# Designing a minibinder against methylenetetrahydrofolate reductase

The target is methylenetetrahydrofolate reductase from Bacilli.

Target sequence: MTLADNSLATPRISNVACGALLKQQLDMRSLVHITCRDRNLIGLQSHLMGLDTLGLTDILAITGDPSKIGDFPGATSVYDLTSFDLIRLIKQFNEGLSFSGKPLGKKTNFSVAGAFNPNVRHIDKAVKRLEKKKNRIRC

Starting binder sequence: MDEDLRYLLRAARQLARYMGADSYEVRIISDDYVELTIYQGNDVYRFRVNLYDDDDGGILFYLIN

Backbone model:
């Protein structure tokens, strides 16, 4: 199950709560999204510790849309870390280290992925994707 | 060379640049799957890189070290 993290910068039910309930009640594995938008560096580290405690170890690190496009345009978009900085942090947690390099007292076991949309100037791939979608619809 | 593989190789190179790699290596596993190794200072990041054909059309990359 893929669990978004306040998609379109709109408040939604916590994906941690959803993921924990799905695991507890259905023994279901979830891919938990973590955006860089909503939590400062302290909050991100605390969030990772919480996910580890709950056994929600499959993470998609993403930047997240700015708060200004959502229901609360005045809410601060944080972005203390890029999505790649978050991946580096998660790797550090798996090595048993906090952001500052101090021991956590345990090693986590996160599996982390990122998503990357290549430069829009890569036109031939974009055209190929449009042609595939067109053919699928007509068939 | 397959069109999907050519796209994937270009995307992996762009990913390495976006991450600020000092250098990188790509190993081709299949037409839709490569391994990307990024060297940055004393750090080494190894990723499995796949095509991801969702609404946006891009790549997923998975940390494997």
């Amino acid at each position: 199950m893929t669990l978004a993290d306040n998609s379109l910068a709109t408040p939604r039910i916590s994906n941690v709560a959803c993921g924990a309930l799905l695991k507890q009640q259905l023994d279901m594995r979830s891919l938990v999204h973590i955006t860089c938008r909503d939590r400062n560096l302290i909050g991100l580290q605390s969030h990772l510790m919480g996910l580890d405690t709950l056994g929600l170890t499959d993470i998609l690190a993403i930047t997240g849309d700015p708060s200004k496009i959502g229901d609360f345009p005045g809410a601060t978009s944080v972005y203390d870390l890029t999505s790649f900085d978050l991946i580096r942090l998660i790797k550090q947690f798996n090595e048993g280290l906090s952001f500052s390099g101090k021991p956590l007292g345990k090693k986590t076991n996160f599996s982390v992925a990122g998503a990357f949309n290549p430069n829009v100037r890569h036109i031939d791939k974009a055209v190929k994707r449009l042609e595939k979608k067109k053919n699928r619809i007509r068939c | 060379m397959d069109e999907d593989l050519r796209y994937l190789l270009r995307a992996a190179r762009q990913l390495a640049r976006y991450m600020g790699a000092d250098s990188y290596e790509v190993r081709i596993i299949s037409d839709d799957y490569v391994e990307l190794t990024i060297y940055q200072g004393n750090d080494v990041y190894r990723f499995r890189v796949n095509l991801y054909d969702d609404d946006d059309g891009g790549i997923l990359f998975y940390l494997i070290n």

Every structure and change in binding described here is computed rather than measured.

## Tyr19 and Thr58

Problem: Could tyrosine in place of the binder's Met19 and threonine in place of its Gly58 boost binding?

Solution: Yes, predicted binding improves. In the binder's helix, Met19 touches target Phe84 and hydrogen-bonds through its backbone to target Arg88. Tyr19 keeps the Phe84 contact and bonds to target Ser83 instead, plausibly suiting a spot with both aromatic and polar partners. Thr58, in the fourth strand, only grazes the target, as glycine does. The binder shifts, bringing its Tyr45 and Phe47 onto target Phe84 as its Leu15, Tyr18 and Phe61 leave. Both substitutions enter the working design.

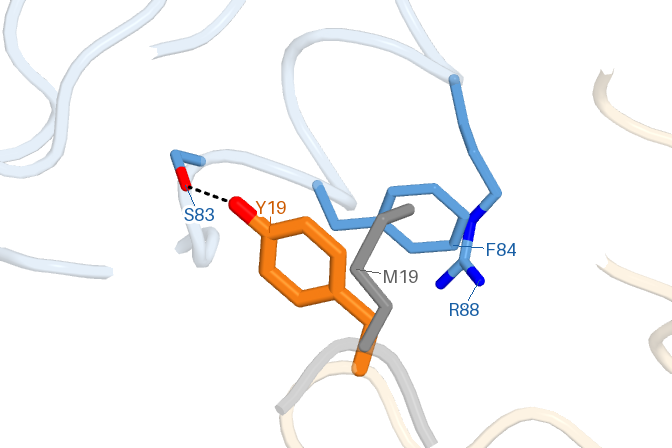
Tyrosine in place of Met19 near target Ser83, Phe84 and Arg88, with the old side chain gray, the new orange and target residues blue. Throughout, dashed lines are the polar contacts of just the one model drawn; some don't hold up in repeat predictions, and the text doesn't count them.

## Arg4, Phe45, Glu54 and Val59

Problem: Do arginine in place of Asp4, phenylalanine in place of Tyr45, glutamate in place of Asp54 and valine in place of Ile59 weaken binding?

Solution: No, predicted binding is about unchanged. Binder positions 4 and 54 make no lasting contact. Phe45, in the third strand, still lies against target Phe84, Arg88 and Lys91, so the hydroxyl seems dispensable. Val59 preserves the packing and backbone bond with target Phe116. The working design stays.

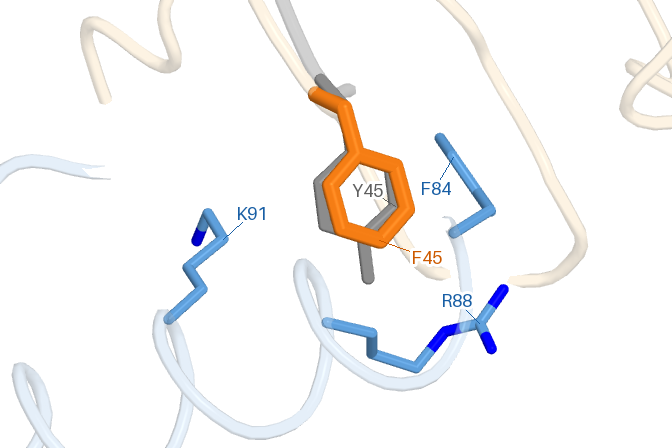
Phenylalanine in place of Tyr45, with target Phe84, Arg88 and Lys91.

## Val6, Leu47, Asn54 and Arg60

Problem: What would you expect from valine in place of Arg6, leucine in place of Phe47, asparagine in place of Asp54 and arginine in place of Leu60?

Solution: Probably much weaker binding, with no reliable bound structure predicted. In the working design, Phe47 covers target Phe84 and Ile87, and Leu60 meets target Ala115. Shrinking one and charging the other may disrupt these nonpolar contacts, whereas positions 6 and 54 have none to lose. The variant is dropped.

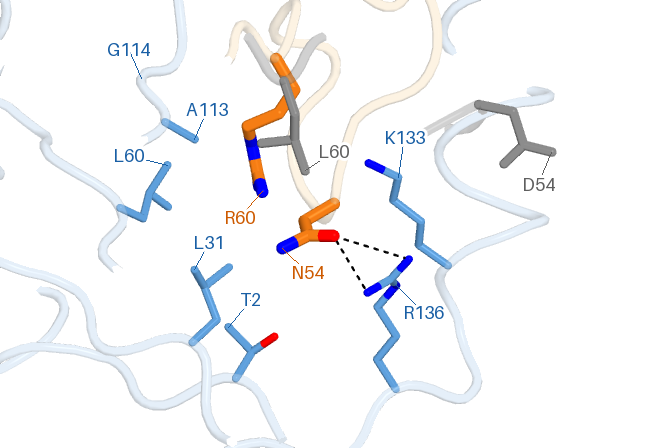
Arginine in place of Leu60 and asparagine in place of Asp54, with target residues including Ala113, Gly114, Lys133 and Arg136.

## Tyr3, Lys6, His40 and Phe65

Problem: With tyrosine in place of Glu3, lysine in place of Arg6, histidine in place of Gln40 and phenylalanine in place of Asn65, is binding tightened or loosened?

Solution: Greatly loosened, by the look of the prediction. His40, in the second strand, loses glutamine's hydrogen bond to target Arg88, while positions 3 and 6 remain uninvolved. The terminal Phe65 gains contacts with target Val112, Ile87, Ala113 and Gly114, but the binder moves, perhaps to accommodate the ring. None is kept.

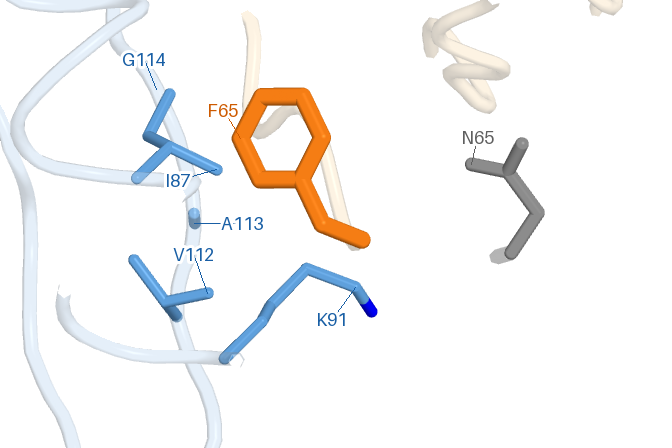
Phenylalanine in place of Asn65, with target Ile87, Lys91 and Val112 to Gly114, and the old binder laid onto the new pose.

## Glu14, Asp40, Phe45 and Thr56

Problem: Could glutamate in place of Gln14, aspartate in place of Gln40, phenylalanine in place of Tyr45 and threonine in place of Asp56 boost binding?

Solution: Yes, the prediction is stronger binding. Asp40 turns a hydrogen bond with target Arg88 into a salt bridge, a plausible benefit of complementary charge. Glu14 keeps its contacts with target Phe116 and Pro118, and Phe45 also keeps its partners. The loop backbone at Thr56 still bonds to target Asn117 and exchanges target His122 for Asn119. Binder Ile38 joins the packing around target Phe84. Credit cannot be divided, and all four enter the working design.

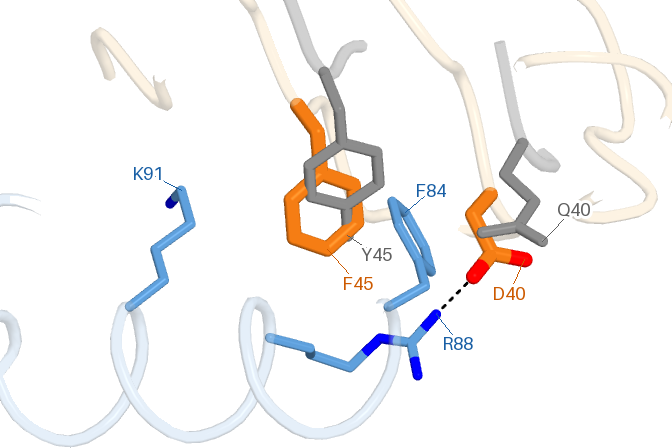
Phenylalanine in place of Tyr45 and aspartate in place of Gln40, with target Phe84, Arg88 and Lys91.

## Asn7, Ile18, Leu38 and Gln56

Problem: Do asparagine in place of Tyr7, isoleucine in place of Tyr18, leucine in place of Ile38 and glutamine in place of Thr56 weaken binding?

Solution: Yes, predicted binding is far weaker. The helix's Tyr7 rests on target Pro118 and hydrogen-bonds to target Asn119, and the shorter asparagine does neither. Ile18 trades target Arg121 for Phe84, Leu38 loses target Phe84, and Gln56 loses the bond to target Asn119. The binder shifts, and the variant is discarded.

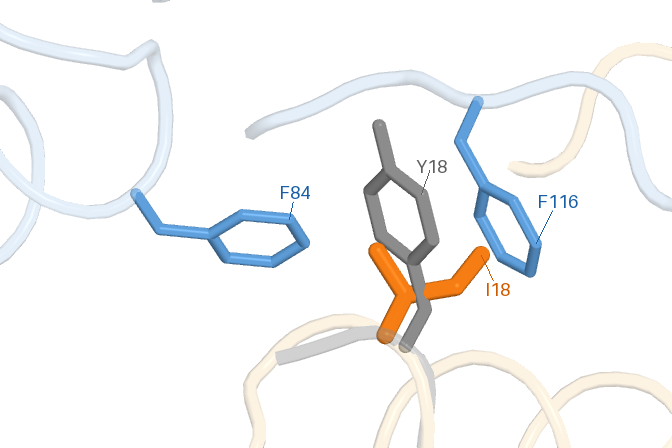
Isoleucine in place of Tyr18, with target Phe84 and Phe116, and the old binder laid onto the new pose.

## Leu47 and Phe59

Problem: What would you expect leucine in place of Phe47 and phenylalanine in place of Ile59 to do to binding?

Solution: They are predicted to weaken it greatly. Leu47 loses target Phe84 and Ile87, suggesting that the ring's reach matters. Phe59 keeps its backbone bond, but its bulkier side chain moves from target Phe116 to Pro118. In the shifted complex, binder Ile38 and Phe45 also leave target Phe84. Neither substitution is kept.

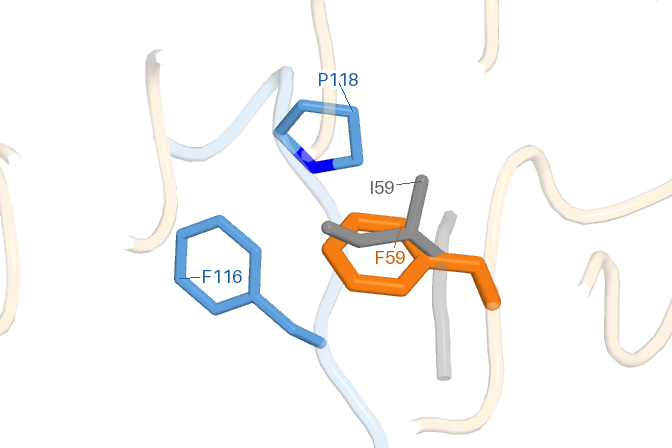
Phenylalanine in place of Ile59, with target Phe116 and Pro118.

## Asp11 and Val59

Problem: With aspartate in place of Ala11 and valine in place of Ile59, is binding tightened or loosened?

Solution: Much loosened, according to the prediction. Ala11 sits against target Pro118, whereas Asp11 forms a salt bridge with target Arg129. The binder moves, its Tyr7 and Glu14 leave that proline, and Val59 retains only its backbone bond to target Phe116. Valine was tolerated earlier, so charge at a nonpolar contact seems the likelier cause. The working design stands.

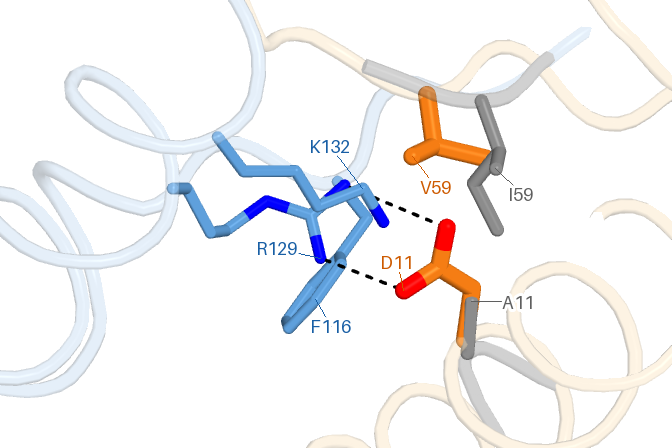
Valine in place of Ile59 and aspartate in place of Ala11, with target Phe116, Arg129 and Lys132, and the old binder laid onto the new pose.

## Leu14 and Phe18

Problem: Could leucine in place of Glu14 and phenylalanine in place of Tyr18 boost binding?

Solution: No, predicted binding stays about level. Leu14 touches target Phe116 and Pro118 just as glutamate does, so charge seems unnecessary here. Phe18 keeps target Phe116 but loses Arg121. Extra hydrophobicity on this helix face brings no evident gain, and neither is adopted.

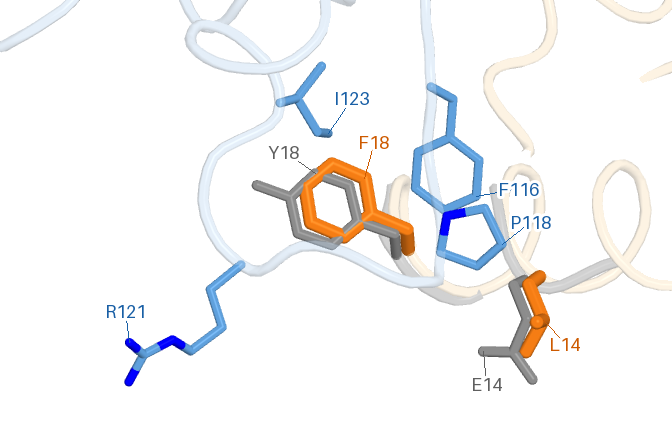
Leucine in place of Glu14 and phenylalanine in place of Tyr18, with target Phe116, Pro118, Arg121 and Ile123.

## Pro14 and Glu45

Problem: Do proline in place of Glu14 and glutamate in place of Phe45 weaken binding?

Solution: Yes, greatly, in the prediction. Pro14 still touches target Phe116 and Pro118, but proline tends to distort helices. Glu45 exchanges broad aromatic packing for a salt bridge with target Lys91. The binder shifts, and its Ile38 and Phe47 leave target Phe84. New salt bridges from the helix's start to target Lys125 and Lys128 apparently cannot compensate, and the variant is dropped.

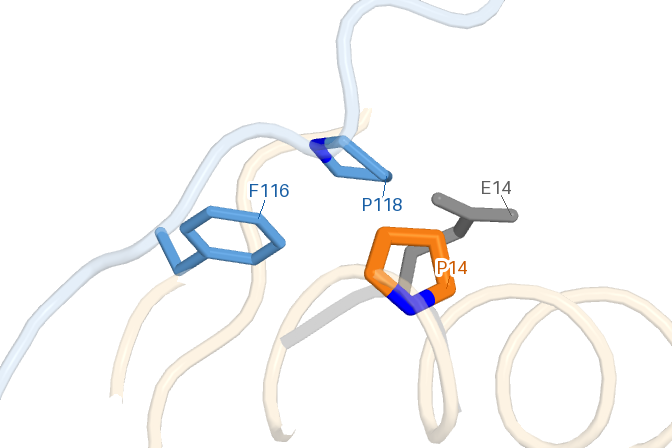
Proline in place of Glu14, with target Phe116 and Pro118, and the old binder laid onto the new pose.

## Phe15 and Tyr45

Problem: What would you expect from phenylalanine in place of Leu15 and tyrosine in place of Phe45?

Solution: Weaker binding is expected. Tyr45 keeps the same partners, and both rings have served there. The larger Phe15 adds target Phe84 to its contact with target Phe116, but may crowd the interface. As the binder shifts, its Ile59 stops packing against target Phe116 and its Glu14 leaves target Pro118. Neither is retained.

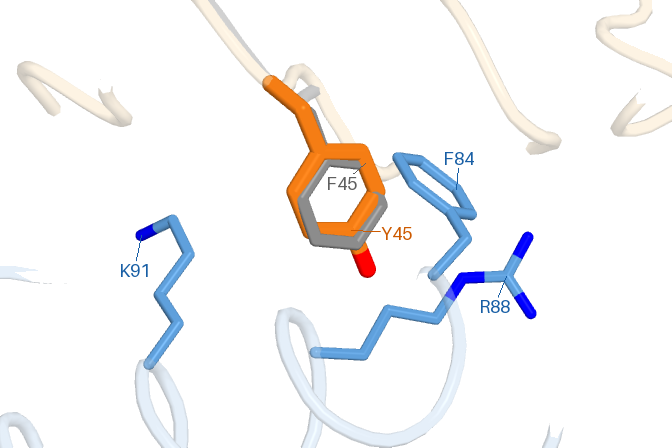
Tyrosine in place of Phe45, with target Phe84, Arg88 and Lys91.

## Glu7 and Val61

Problem: With glutamate in place of Tyr7 and valine in place of Phe61, is binding tightened or loosened?

Solution: Sharply loosened, going by the prediction. Glu7 loses tyrosine's hold on target Pro118 and Asn119. In the fourth strand, Phe61 spans target Ile87 and Gly114 to Phe116, while valine reaches only Gly114. Its backbone bond survives, suggesting that strand pairing cannot make up for the lost rings. The variant is set aside.

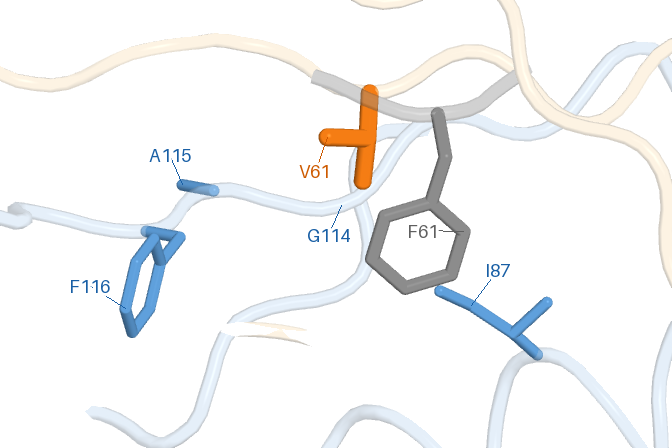
Valine in place of Phe61, with target Ile87, Gly114, Ala115 and Phe116.

## Ser11 and Ile15

Problem: Could serine in place of Ala11 and isoleucine in place of Leu15 boost binding?

Solution: No, predicted binding drops. The polar Ser11 only brushes target Pro118, where alanine packs against it. Ile15 still meets target Phe116, but binder Ile59 no longer packs there. Both new residues favor helices less than those they replace, which may contribute. The working design is unchanged.

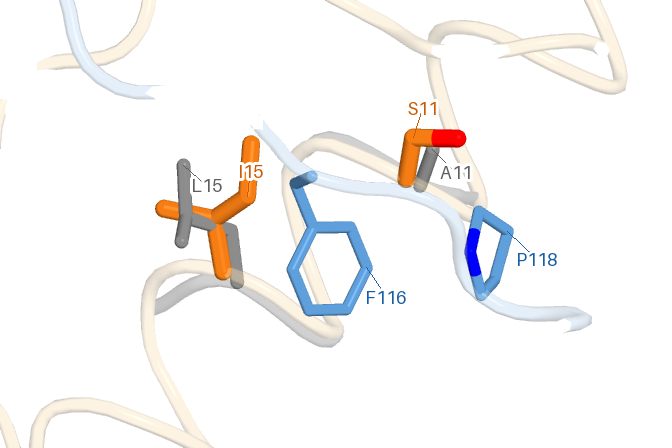
Serine in place of Ala11 and isoleucine in place of Leu15, with target Phe116 and Pro118.

## Gln14 and Met59

Problem: Do glutamine in place of Glu14 and methionine in place of Ile59 weaken binding?

Solution: Yes, predicted binding falls steeply. Gln14 loses target Pro118, although glutamine served in earlier designs. Met59, like phenylalanine before it, swaps packing on target Phe116 for Pro118, and binder Tyr18 also leaves Phe116. Position 59 seems to need a compact, branched side chain. Neither is kept.

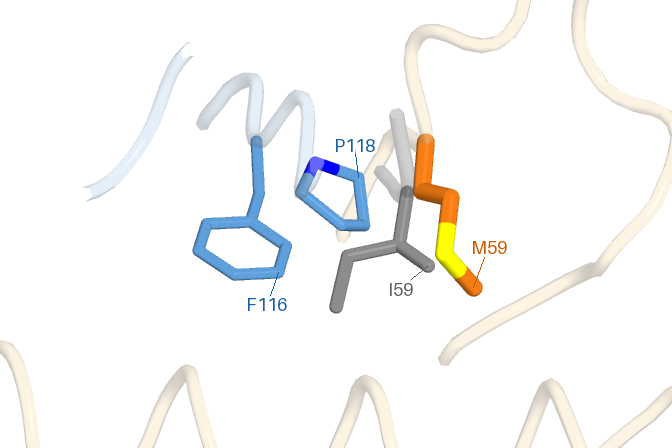
Methionine in place of Ile59, with target Phe116 and Pro118.

## Arg11, Gln15, Leu43 and Ala60

Problem: What would you expect from arginine in place of Ala11, glutamine in place of Leu15, leucine in place of Asp43 and alanine in place of Leu60?

Solution: Probably far weaker binding, and no dependable complex is predicted. Ala11, Leu15 and Leu60 ordinarily meet target Pro118, Phe116 and Ala115, respectively, while Asp43 only skims target Arg88. Making two nonpolar contacts polar and trimming another could explain the loss. The variant is discarded.

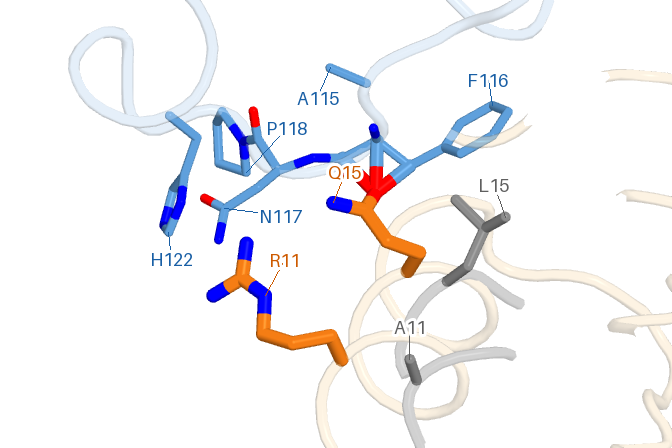
Arginine in place of Ala11 and glutamine in place of Leu15, with target Ala115 to Pro118 and His122.

## Leu57 and Ser60

Problem: With leucine in place of Gly57 and serine in place of Leu60, is binding tightened or loosened?

Solution: Greatly loosened in the prediction, with the binder's placement uncertain. Gly57 lies beside target Phe116 to Asn119, where leucine may not fit. Serine offers little nonpolar surface to replace Leu60 against target Ala115. Neither is adopted.

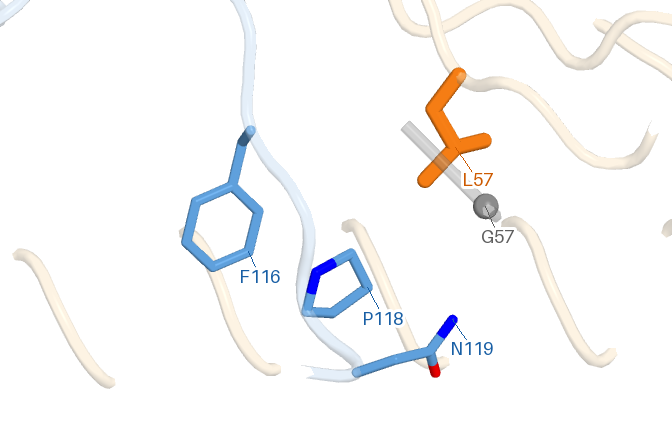
Leucine in place of Gly57, with target Phe116, Pro118 and Asn119, and the variant laid onto the earlier design's pose.

## Gln58 and Asn61

Problem: Could glutamine in place of Thr58 and asparagine in place of Phe61 boost binding?

Solution: No, predicted binding is far weaker, with no trustworthy bound structure. Thr58 has little target contact to lose, although threonine suits strands. The likelier cause is polar Asn61 replacing the ring that bridges target Ile87 and Phe116. The working design stays.

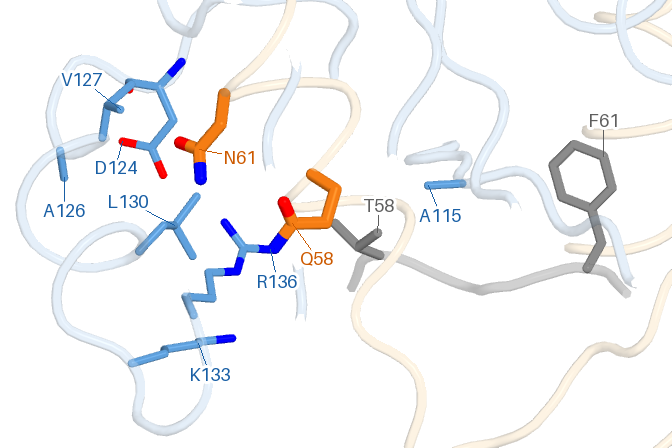
Asparagine in place of Phe61 and glutamine in place of Thr58, with target residues including Ala115, Val127 and Leu130, and the variant laid onto the earlier design's pose.

## What the target wants from a binder

The best design carries Glu14, Tyr19, Asp40, Phe45, Thr56 and Thr58. Its interface is confidently modelled, and its predicted binding exceeds that of the start.

Final binder sequence: MDEDLRYLLRAARELARYYGADSYEVRIISDDYVELTIYDGNDVFRFRVNLYDDDTGTILFYLIN

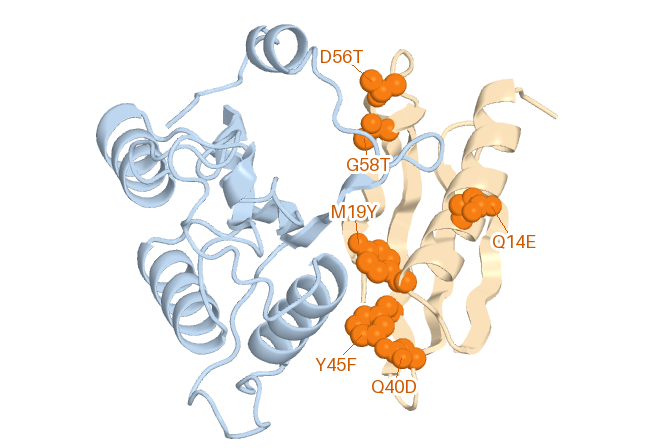
The final complex, with the target pale blue, the binder pale orange and side chains that differ from the start as orange spheres.

Because substitutions come in groups, individual preferences are inferences. The predictions favor a binder strand whose backbone at 59, 61 and 63 pairs with target Phe116, Gly114 and Val112. Its favored side chains are isoleucine or perhaps valine at 59, leucine at 60 and phenylalanine at 61.

Against the target helix bearing Phe84, the predictions favor binder Tyr19, Ile38, Phe47 and an aromatic ring at 45, with Asp40 facing target Arg88. Around target Phe116 and Pro118, they favor binder Tyr7, a small nonpolar Ala11 and Leu15, with more latitude at 14 and 18.

They disfavor shrinking the rings at 7, 47 and 61, adding bulk at 15, 57 or 59, putting polar residues at 11 or 60, placing proline in the helix, and giving up nonpolar packing for a salt bridge.